# Nanobody mutations against ribosome-binding factor A

The target was ribosome-binding factor A from the Parcubacteria group.

Target sequence: MTTRQEKVGNLIKELAAYYIETQTNRTALITVTHATVSKDLKNATIYITVLPEDKEQAVLDFVKRKRADMRNYLKKKMDTKIIPFIDLEIDLGEKNRQLIDRLSKEI

Starting nanobody, numbered sequentially along the chain: EVQLVESGGGLVQTGGSLRLSCTASGSTDIRAPAGWYRQVPGTQYELVAGIGSFGFINYEDSVKGRFTISRDNAKNTLYLQMNSLKPEDTGMYYCAGVDHSGYGYSWGQGTQVTVSS

Predicted structure:
């Protein structure tokens, strides 16, 4: 983790994980797995996993409604000149990994 | 390897108490987001209590005030203290924790909780 882009991404991951945990009661476990940041540092995507899977879309919709508030939280916590605009997505790589592991154990 | 071992279930009368334990070993970690799920026969799994990496706790509405989730990071153990138990709390209880080798969540085998009237 040697680039400014990578360092900003890791900071956003940590801050977003904290922010999401402070939000109201949830019916699912939510993990922030990583964050990506554009080279110009203007945009970031936060990736999450959700357990159970049938709550996935509801959780995603909830956290997406909080994007502006999350960005304001980042403004308060980051000492960077640029604060990226935030979006969130389900981590499909992590989701596929979990499914594969479950199937492997059943075989 | 995913190894989560639940214990502490059993038969108890309405109004009684049980304490569930879940010990994680190998690559499984309860210091990240972790929680207790239950399945009442004929229903879907539901999150009963969850605890995040920063210690923030969520409870299902029906168990608030009666159940307390906690963890002991040194022992890699998750607990669920269940007080004022009701027949509708009957079910199979599972703990879930992060599996670092698989980059996801893993479940234990479950422990049965049965609350008689």
């Amino acid at each position: 983790m040697t680039t400014r882009q990578e360092k900003v991404g890791n900071l956003i991951k940590e801050l977003a994980a904290y922010y999401i945990e402070t939000q109201t009661n949830r019916t699912a476990l939510i993990t922030v797995t990583h964050a990506t940041v554009s080279k110009d540092l203007k945009n970031a995507t936060i990736y999450i996993t959700v357990l159970p899977e049938d709550k996935e879309q509801a959780v995603l919709d909830f956290v997406k409604r909080k994007r502006a508030d999350m960005r304001n939280y980042l403004k308060k916590k980051m000492d960077t000149k640029i604060i990226p605009f935030i979006d969130l997505e389900i981590d499909l790589g992590e989701k596929n990994r979990q499914l594969i592991d479950r199937l492997s154990k059943e075989i | 390897e995913v190894q989560l071992v639940e214990s502490g279930g059993g038969l108890v009368q309405t109004g009684g108490s049980l304490r569930l334990s879940c010990t994680a070993s190998g690559s499984t970690d309860i210091r990240a987001p972790a929680g207790w799920y239950r399945q009442v026969p004929g229903t879907q799994y539901e999150l009963v209590a969850g605890i995040g990496s920063f210690g923030f706790i969520n409870y299902e509405d029906s168990v608030k005030g009666r159940f307390t989730i906690s963890r002991d990071n040194a022992k890699n153990t998750l607990y669920l203290q269940m007080n004022s138990l009701k027949p509708e709390d009957t079910g199979m209880y599972y703990c879930a924790g992060v599996d670092h080798s698989g980059y996801g969540y893993s479940w234990g085998q479950g422990t049965q909780v049965t609350v008689s009237s």

All structures and effects on binding described here were computed by a prediction model, and none was measured.

## Gly55 to His, Asn58 to Ser

This CDR2 pair was predicted to be damaging relative to the starting design. Both original residues had only grazed the target. His55 made a backbone hydrogen bond to target Glu21, Ser58 packed against target Arg26, and binder Tyr103 reached target Thr33. These added contacts did not explain the decline.

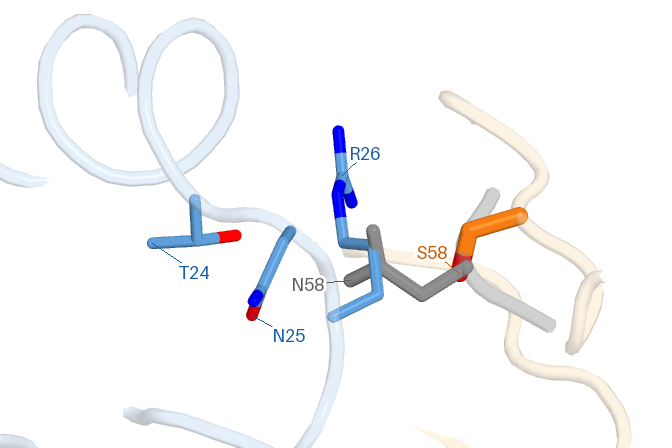
Asn58 to Ser beside target Thr24, Asn25 and Arg26, with the old side chain in gray, the new one in orange and target residues in blue. These views use one predicted model apiece and draw its polar contacts as dashes; the description keeps to bonds found in a majority of the models.

## Gly104 to Arg

Arginine at this CDR3 position was predicted to be tolerated, performing about as well as the start. It packed against target Glu94, which glycine had only brushed, but formed no salt bridge. Binder Gly55 also gained a backbone hydrogen bond to target Glu21. The mutation was not kept.

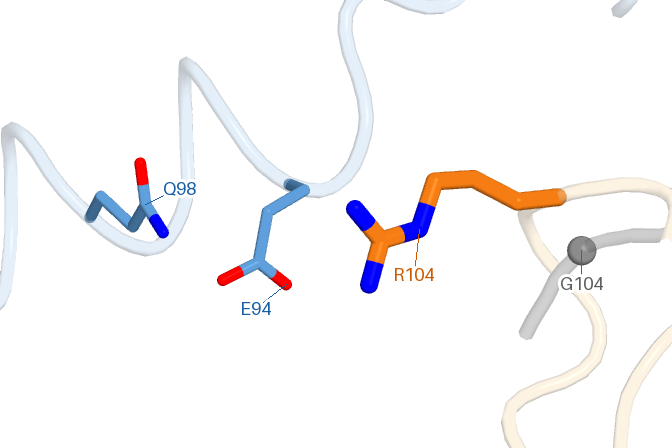
Gly104 to Arg with target Glu94 and Gln98.

## Pro33 to Tyr, Ile51 to Leu, Asn58 to Asp

Together, these CDR1 and CDR2 mutations were predicted to be severely damaging. Binder Pro33 had rested on target Thr31, while Ile51 and Asn58 had made only marginal contact. The variant could not be placed reliably on the target. Replacing a compact, rigid proline may have disturbed CDR1, but its effect was not isolated.

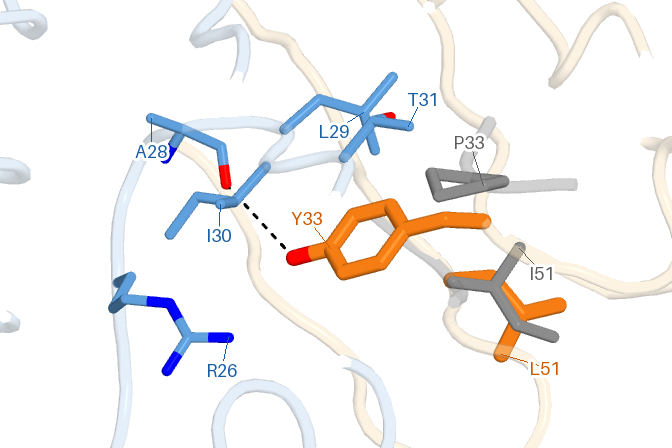
Pro33 to Tyr and Ile51 to Leu with target Arg26, Ala28, Leu29, Ile30 and Thr31.

## Gly35 to Asn, Tyr103 to Asn

The two asparagines were predicted to be highly damaging, and no dependable pose emerged. In CDR1, Gly35 had lain at the edge of target Leu29, where a side chain might not fit. In CDR3, Tyr103 had packed against target Glu94. Either mutation could have been responsible.

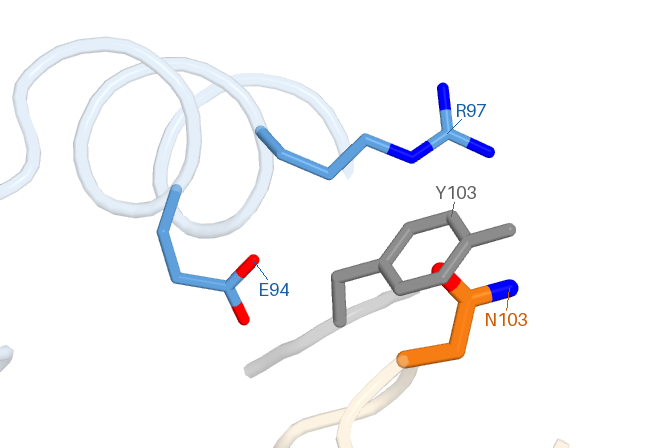
Tyr103 to Asn with target Glu94 and Arg97, the variant laid onto the earlier design's pose.

## Phe54 to Val, Gly55 to His

Changing these CDR2 neighbours was predicted to be damaging and left the binding pose uncertain. Binder Phe54 had covered Ala17, Tyr18 and Glu21 on a target helix, and its backbone had hydrogen-bonded to Glu21. Valine may have been too short for that surface, although His55 had also appeared in an earlier losing variant.

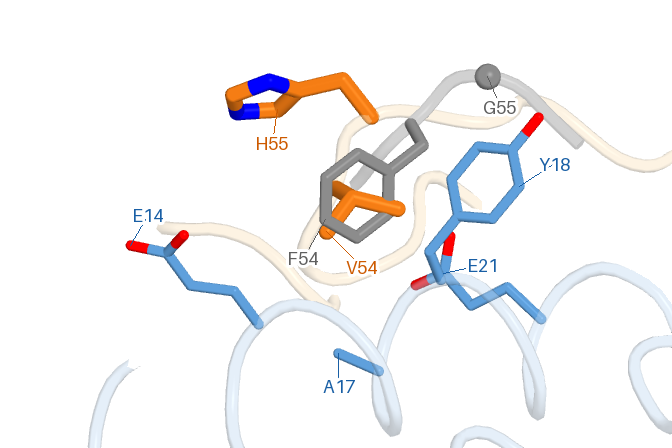
Phe54 to Val and Gly55 to His with target Glu14, Ala17, Tyr18 and Glu21.

## Phe54 to Met, Ser101 to Asn, Tyr105 to Arg

This combination was predicted to be damaging, with no trustworthy pose. It removed the Phe54 ring from the target helix and the CDR3 Tyr105 ring from target Leu29 and Leu51, along with the tyrosine's hydrogen bond to target Thr31. A charged arginine probably suited those leucines poorly. Binder Ser101 had made no consistent contact.

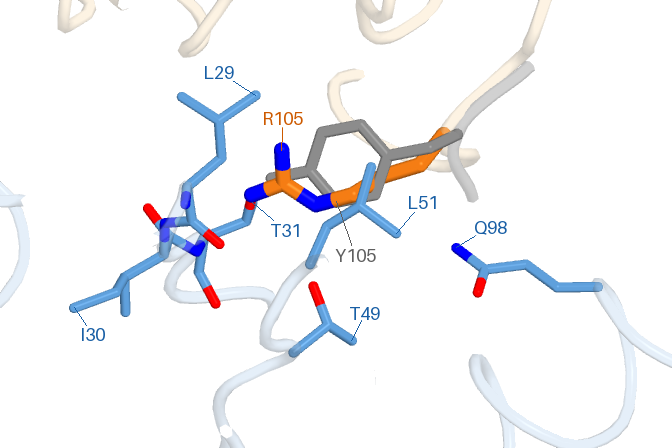
Tyr105 to Arg with target Leu29, Ile30, Thr31, Thr49, Leu51 and Gln98.

## Gly52 to Tyr, Phe56 to Ser, Gly104 to Ser

These mutations in CDR2 and CDR3 were predicted to be damaging, and the nanobody shifted on the target. Tyr52 packed against target Glu21 and Leu29 and hydrogen-bonded to the backbone of target Ala28 and Ile30. Ser104 made a backbone hydrogen bond to target Glu94.

Ser56 hydrogen-bonded to target Glu21 but gave up phenylalanine's packing on target Tyr18 and Thr22. Binder Phe54 also left target Ala17. The new polar contacts apparently did not compensate for lost aromatic cover on the helix.

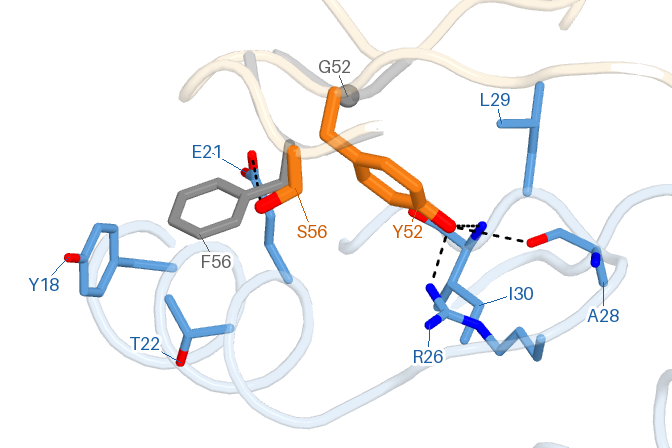
Phe56 to Ser and Gly52 to Tyr with target Tyr18, Glu21, Thr22, Arg26, Ala28, Leu29 and Ile30.

## Gly35 to Ser, Gly55 to Leu

Replacing both glycines was predicted to be strongly damaging, and the model settled on no reliable pose. Gly35 had only skimmed target Leu29, and Gly55 target Glu21. Glycine leaves space and permits unusual backbone angles, so either could have mattered for shape despite so little contact.

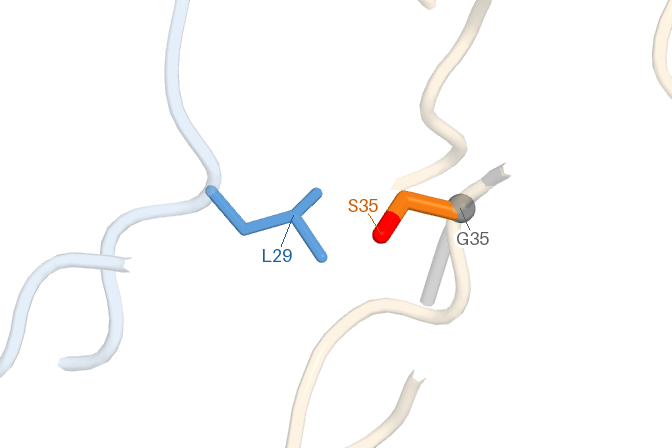
Gly35 to Ser with target Leu29, the variant laid onto the earlier design's pose.

## Gly35 to Ala, Phe56 to Trp, Tyr59 to Phe

The prediction for this variant was severely damaging, again without a credible pose. Tryptophan may have been too bulky for Phe56's place against target Tyr18, Glu21 and Thr22, while binder Tyr59 had lacked any stable contact. Every replacement of Gly35 had now accompanied a large loss, though always alongside other mutations.

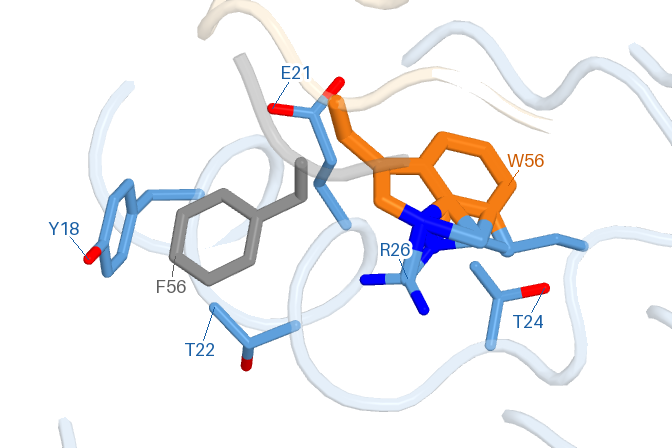
Phe56 to Trp with target Tyr18, Glu21, Thr22, Thr24 and Arg26.

## Asn58 to Tyr, Tyr103 to Ser, Gly104 to Ser

This set was predicted to be damaging. Tyr58 packed against target Thr24 and Arg26 and hydrogen-bonded to the backbone of target Glu21. Ser103 lost tyrosine's packing on target Glu94, while Ser104 hydrogen-bonded to target Gln98.

The pose moved, bringing binder Lys64 near the like charge of target Arg26. Binder Tyr105 lost its hold on target Leu29, Thr31 and Leu51, which plausibly outweighed the gains.

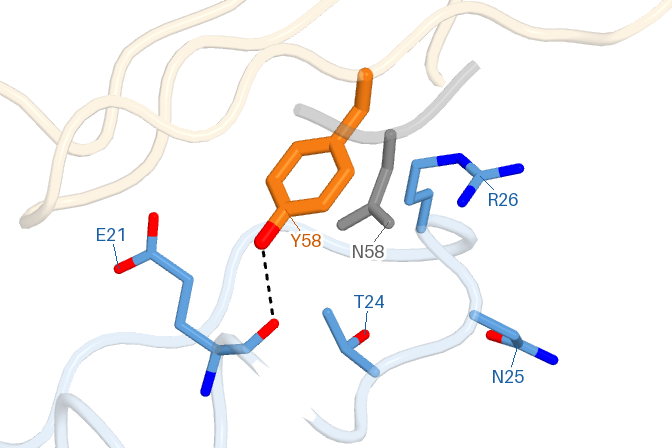
Asn58 to Tyr with target Glu21, Thr24, Asn25 and Arg26.

## Ala32 to Tyr

On its own, this CDR1 mutation was predicted to be advantageous, and the variant replaced the start as the running best. Alanine had made no lasting contact, and tyrosine only grazed target Thr31. The benefit seemed indirect: the pose shifted so that binder Pro33 packed against target Ile30, and binder Val98 and Tyr105 against target Thr31.

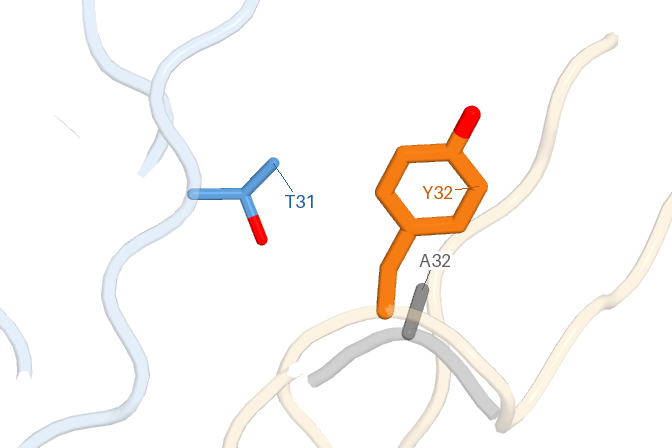
Ala32 to Tyr with target Thr31.

## Tyr105 to Leu

Leucine here was predicted to be damaging compared with the Tyr32 running best. It kept contact with target Leu29 and Leu51 but lost the packing on target Thr31 and Thr49 and the hydrogen bond to Thr31. The recent contacts of binder Pro33 and Val98 also disappeared. Hydrophobicity alone seemed insufficient, as this mixed surface suited a broad ring with a hydroxyl.

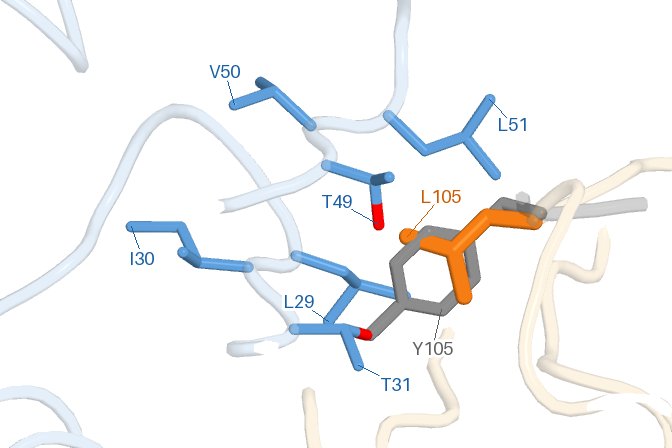
Tyr105 to Leu with target Leu29, Ile30, Thr31, Thr49, Val50 and Leu51.

## Tyr32 to Trp, Phe54 to Tyr

These aromatic swaps were predicted to be damaging. Tyr54 reproduced phenylalanine's contacts with target Ala17, Tyr18 and Glu21. Trp32 made no persistent contact, and binder Pro33 and Val98 came away from target Ile30 and Thr31. That pattern pointed toward position 32, although the pair was not separated.

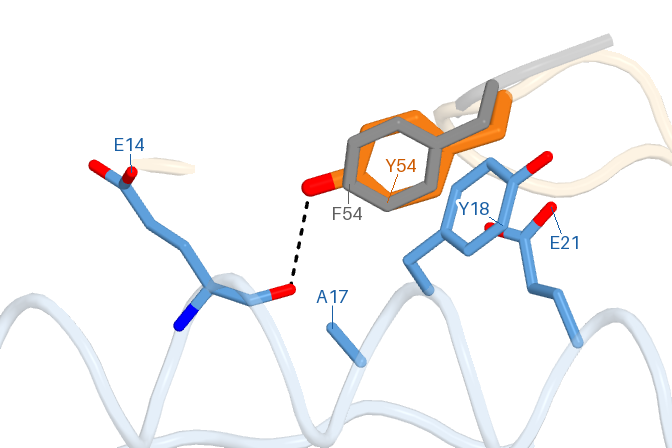
Phe54 to Tyr with target Glu14, Ala17, Tyr18 and Glu21.

## Ser53 to Asp, Phe56 to Leu, Tyr103 to His

A strongly damaging effect was predicted for this trio. Asp53 retained the backbone hydrogen bond to target Glu21 but put a negative charge near that acid. Leu56 gained a backbone hydrogen bond to target Glu21 yet lost phenylalanine's contact with target Tyr18. His103, like the tyrosine in the running best, touched the target only lightly. Binder Pro33 and Val98 again lost their packing, so several causes were plausible.

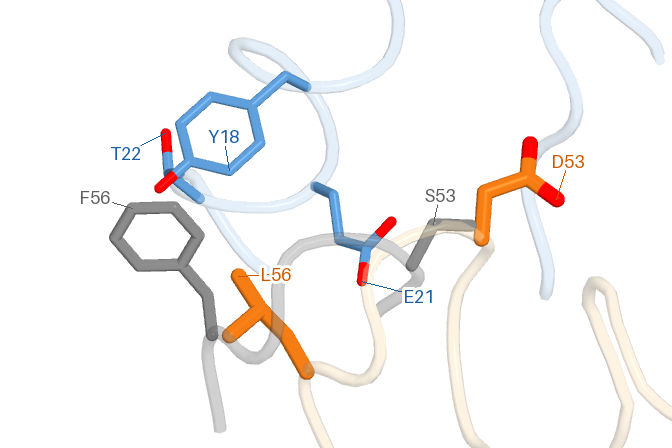
Phe56 to Leu and Ser53 to Asp with target Tyr18, Glu21 and Thr22.

## Gly102 to Arg, Tyr103 to Arg, Gly104 to Arg

Three consecutive CDR3 arginines were predicted to be highly advantageous and joined Tyr32 in the running best. The residues they replaced had made only glancing contact. Arg102 packed against target Glu94, with a hydrogen bond between their backbones. Arg103 formed a salt bridge with target Asp91 and a backbone hydrogen bond to target Thr49. Arg104 formed salt bridges with target Glu53 and Glu56.

Matching this acidic patch presumably outweighed Arg104's proximity to positively charged target Lys95 and the loss of binder Val98's packing. Arg104 alone had been neutral in the starting design, so the credit belonged to the group.

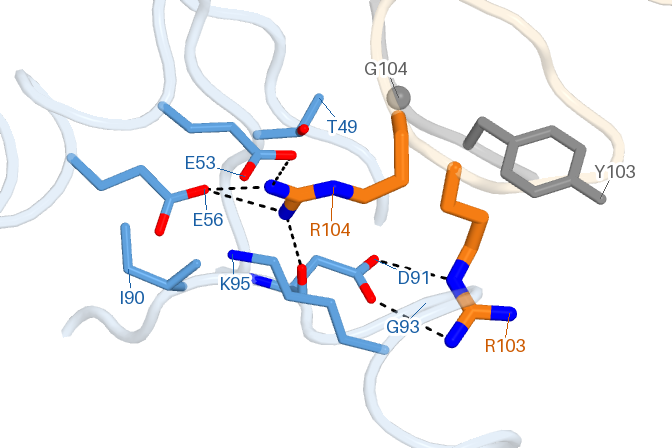
Gly104 to Arg and Tyr103 to Arg with target Thr49, Glu53, Glu56, Ile90, Asp91, Gly93 and Lys95.

## Gly50 to Tyr, Val98 to Tyr

Added to the arginine variant, these tyrosines were predicted to be advantageous and were kept. Both replaced residues that had scarcely reached the target. In CDR2, Tyr50 packed against target Arg26 and Leu29. In CDR3, Tyr98 covered Thr31, Thr33 and Thr49 on the target's strands.

Binder Ser53 gained a side-chain hydrogen bond to target Glu21, while binder Phe54 and Arg103 each lost a backbone hydrogen bond. The rings probably filled spare room at the interface, though neither was tried alone.

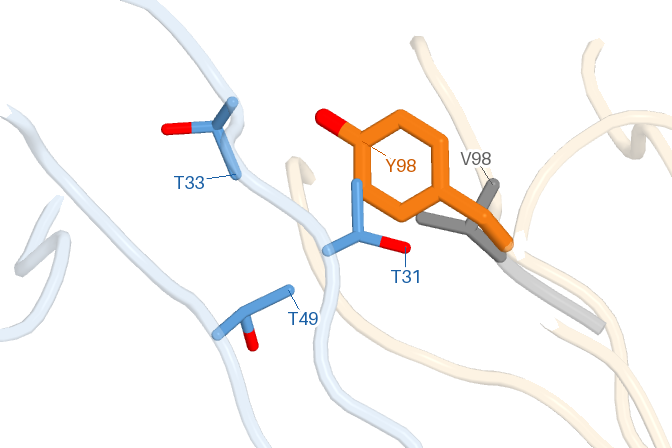
Val98 to Tyr with target Thr31, Thr33 and Thr49.

## The final design

The last variant was the overall best, predicted to be far better than the start and modelled with a confident interface. It carried Tyr32, Tyr50, Tyr98, Arg102, Arg103 and Arg104.

Final sequence: EVQLVESGGGLVQTGGSLRLSCTASGSTDIRYPAGWYRQVPGTQYELVAYIGSFGFINYEDSVKGRFTISRDNAKNTLYLQMNSLKPEDTGMYYCAGYDHSRRRYSWGQGTQVTVSS

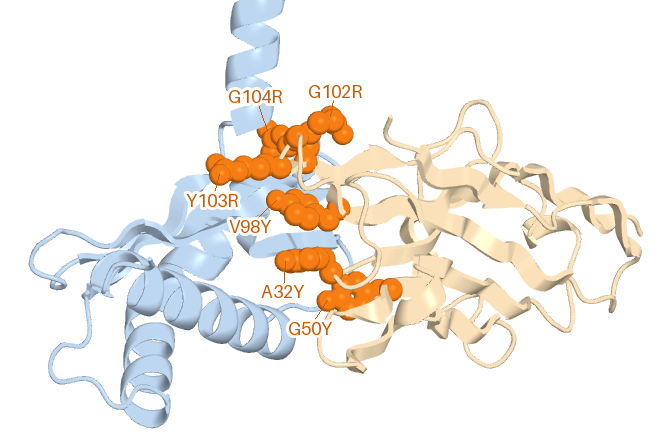
The whole final complex, with the target in pale blue, the binder in pale orange and side chains that differ from the start as orange spheres.

## What the target wanted from a binder

The predictions favored broad, mostly aromatic cover on the target's strands. Binder Tyr37, Leu47, Tyr50, Tyr105 and Trp107 gathered around target Leu29 and Leu51, while Tyr98 covered the neighbouring threonines. Single mutations supported tyrosine at binder position 105, where it hydrogen-bonded to target Thr31, and at 32, where it seemed to help Pro33 settle against target Ile30.

On the target helix spanning Ala17 to Thr22, the favored arrangement was binder Phe54 and Phe56, with Ser53 hydrogen-bonding to target Glu21. The acidic patch favored clustered positive charge: in the final model, binder Arg102, Arg103 and Arg104 paired with target Glu94, Asp91 and Glu56, respectively.

The predictions argued against replacing Tyr105 and, less certainly because those mutations came in combinations, against replacing Pro33, Gly35, Phe54, Gly55 or Phe56, or placing an acid beside target Glu21. Extra hydrogen bonds did not rescue variants that gave up aromatic packing.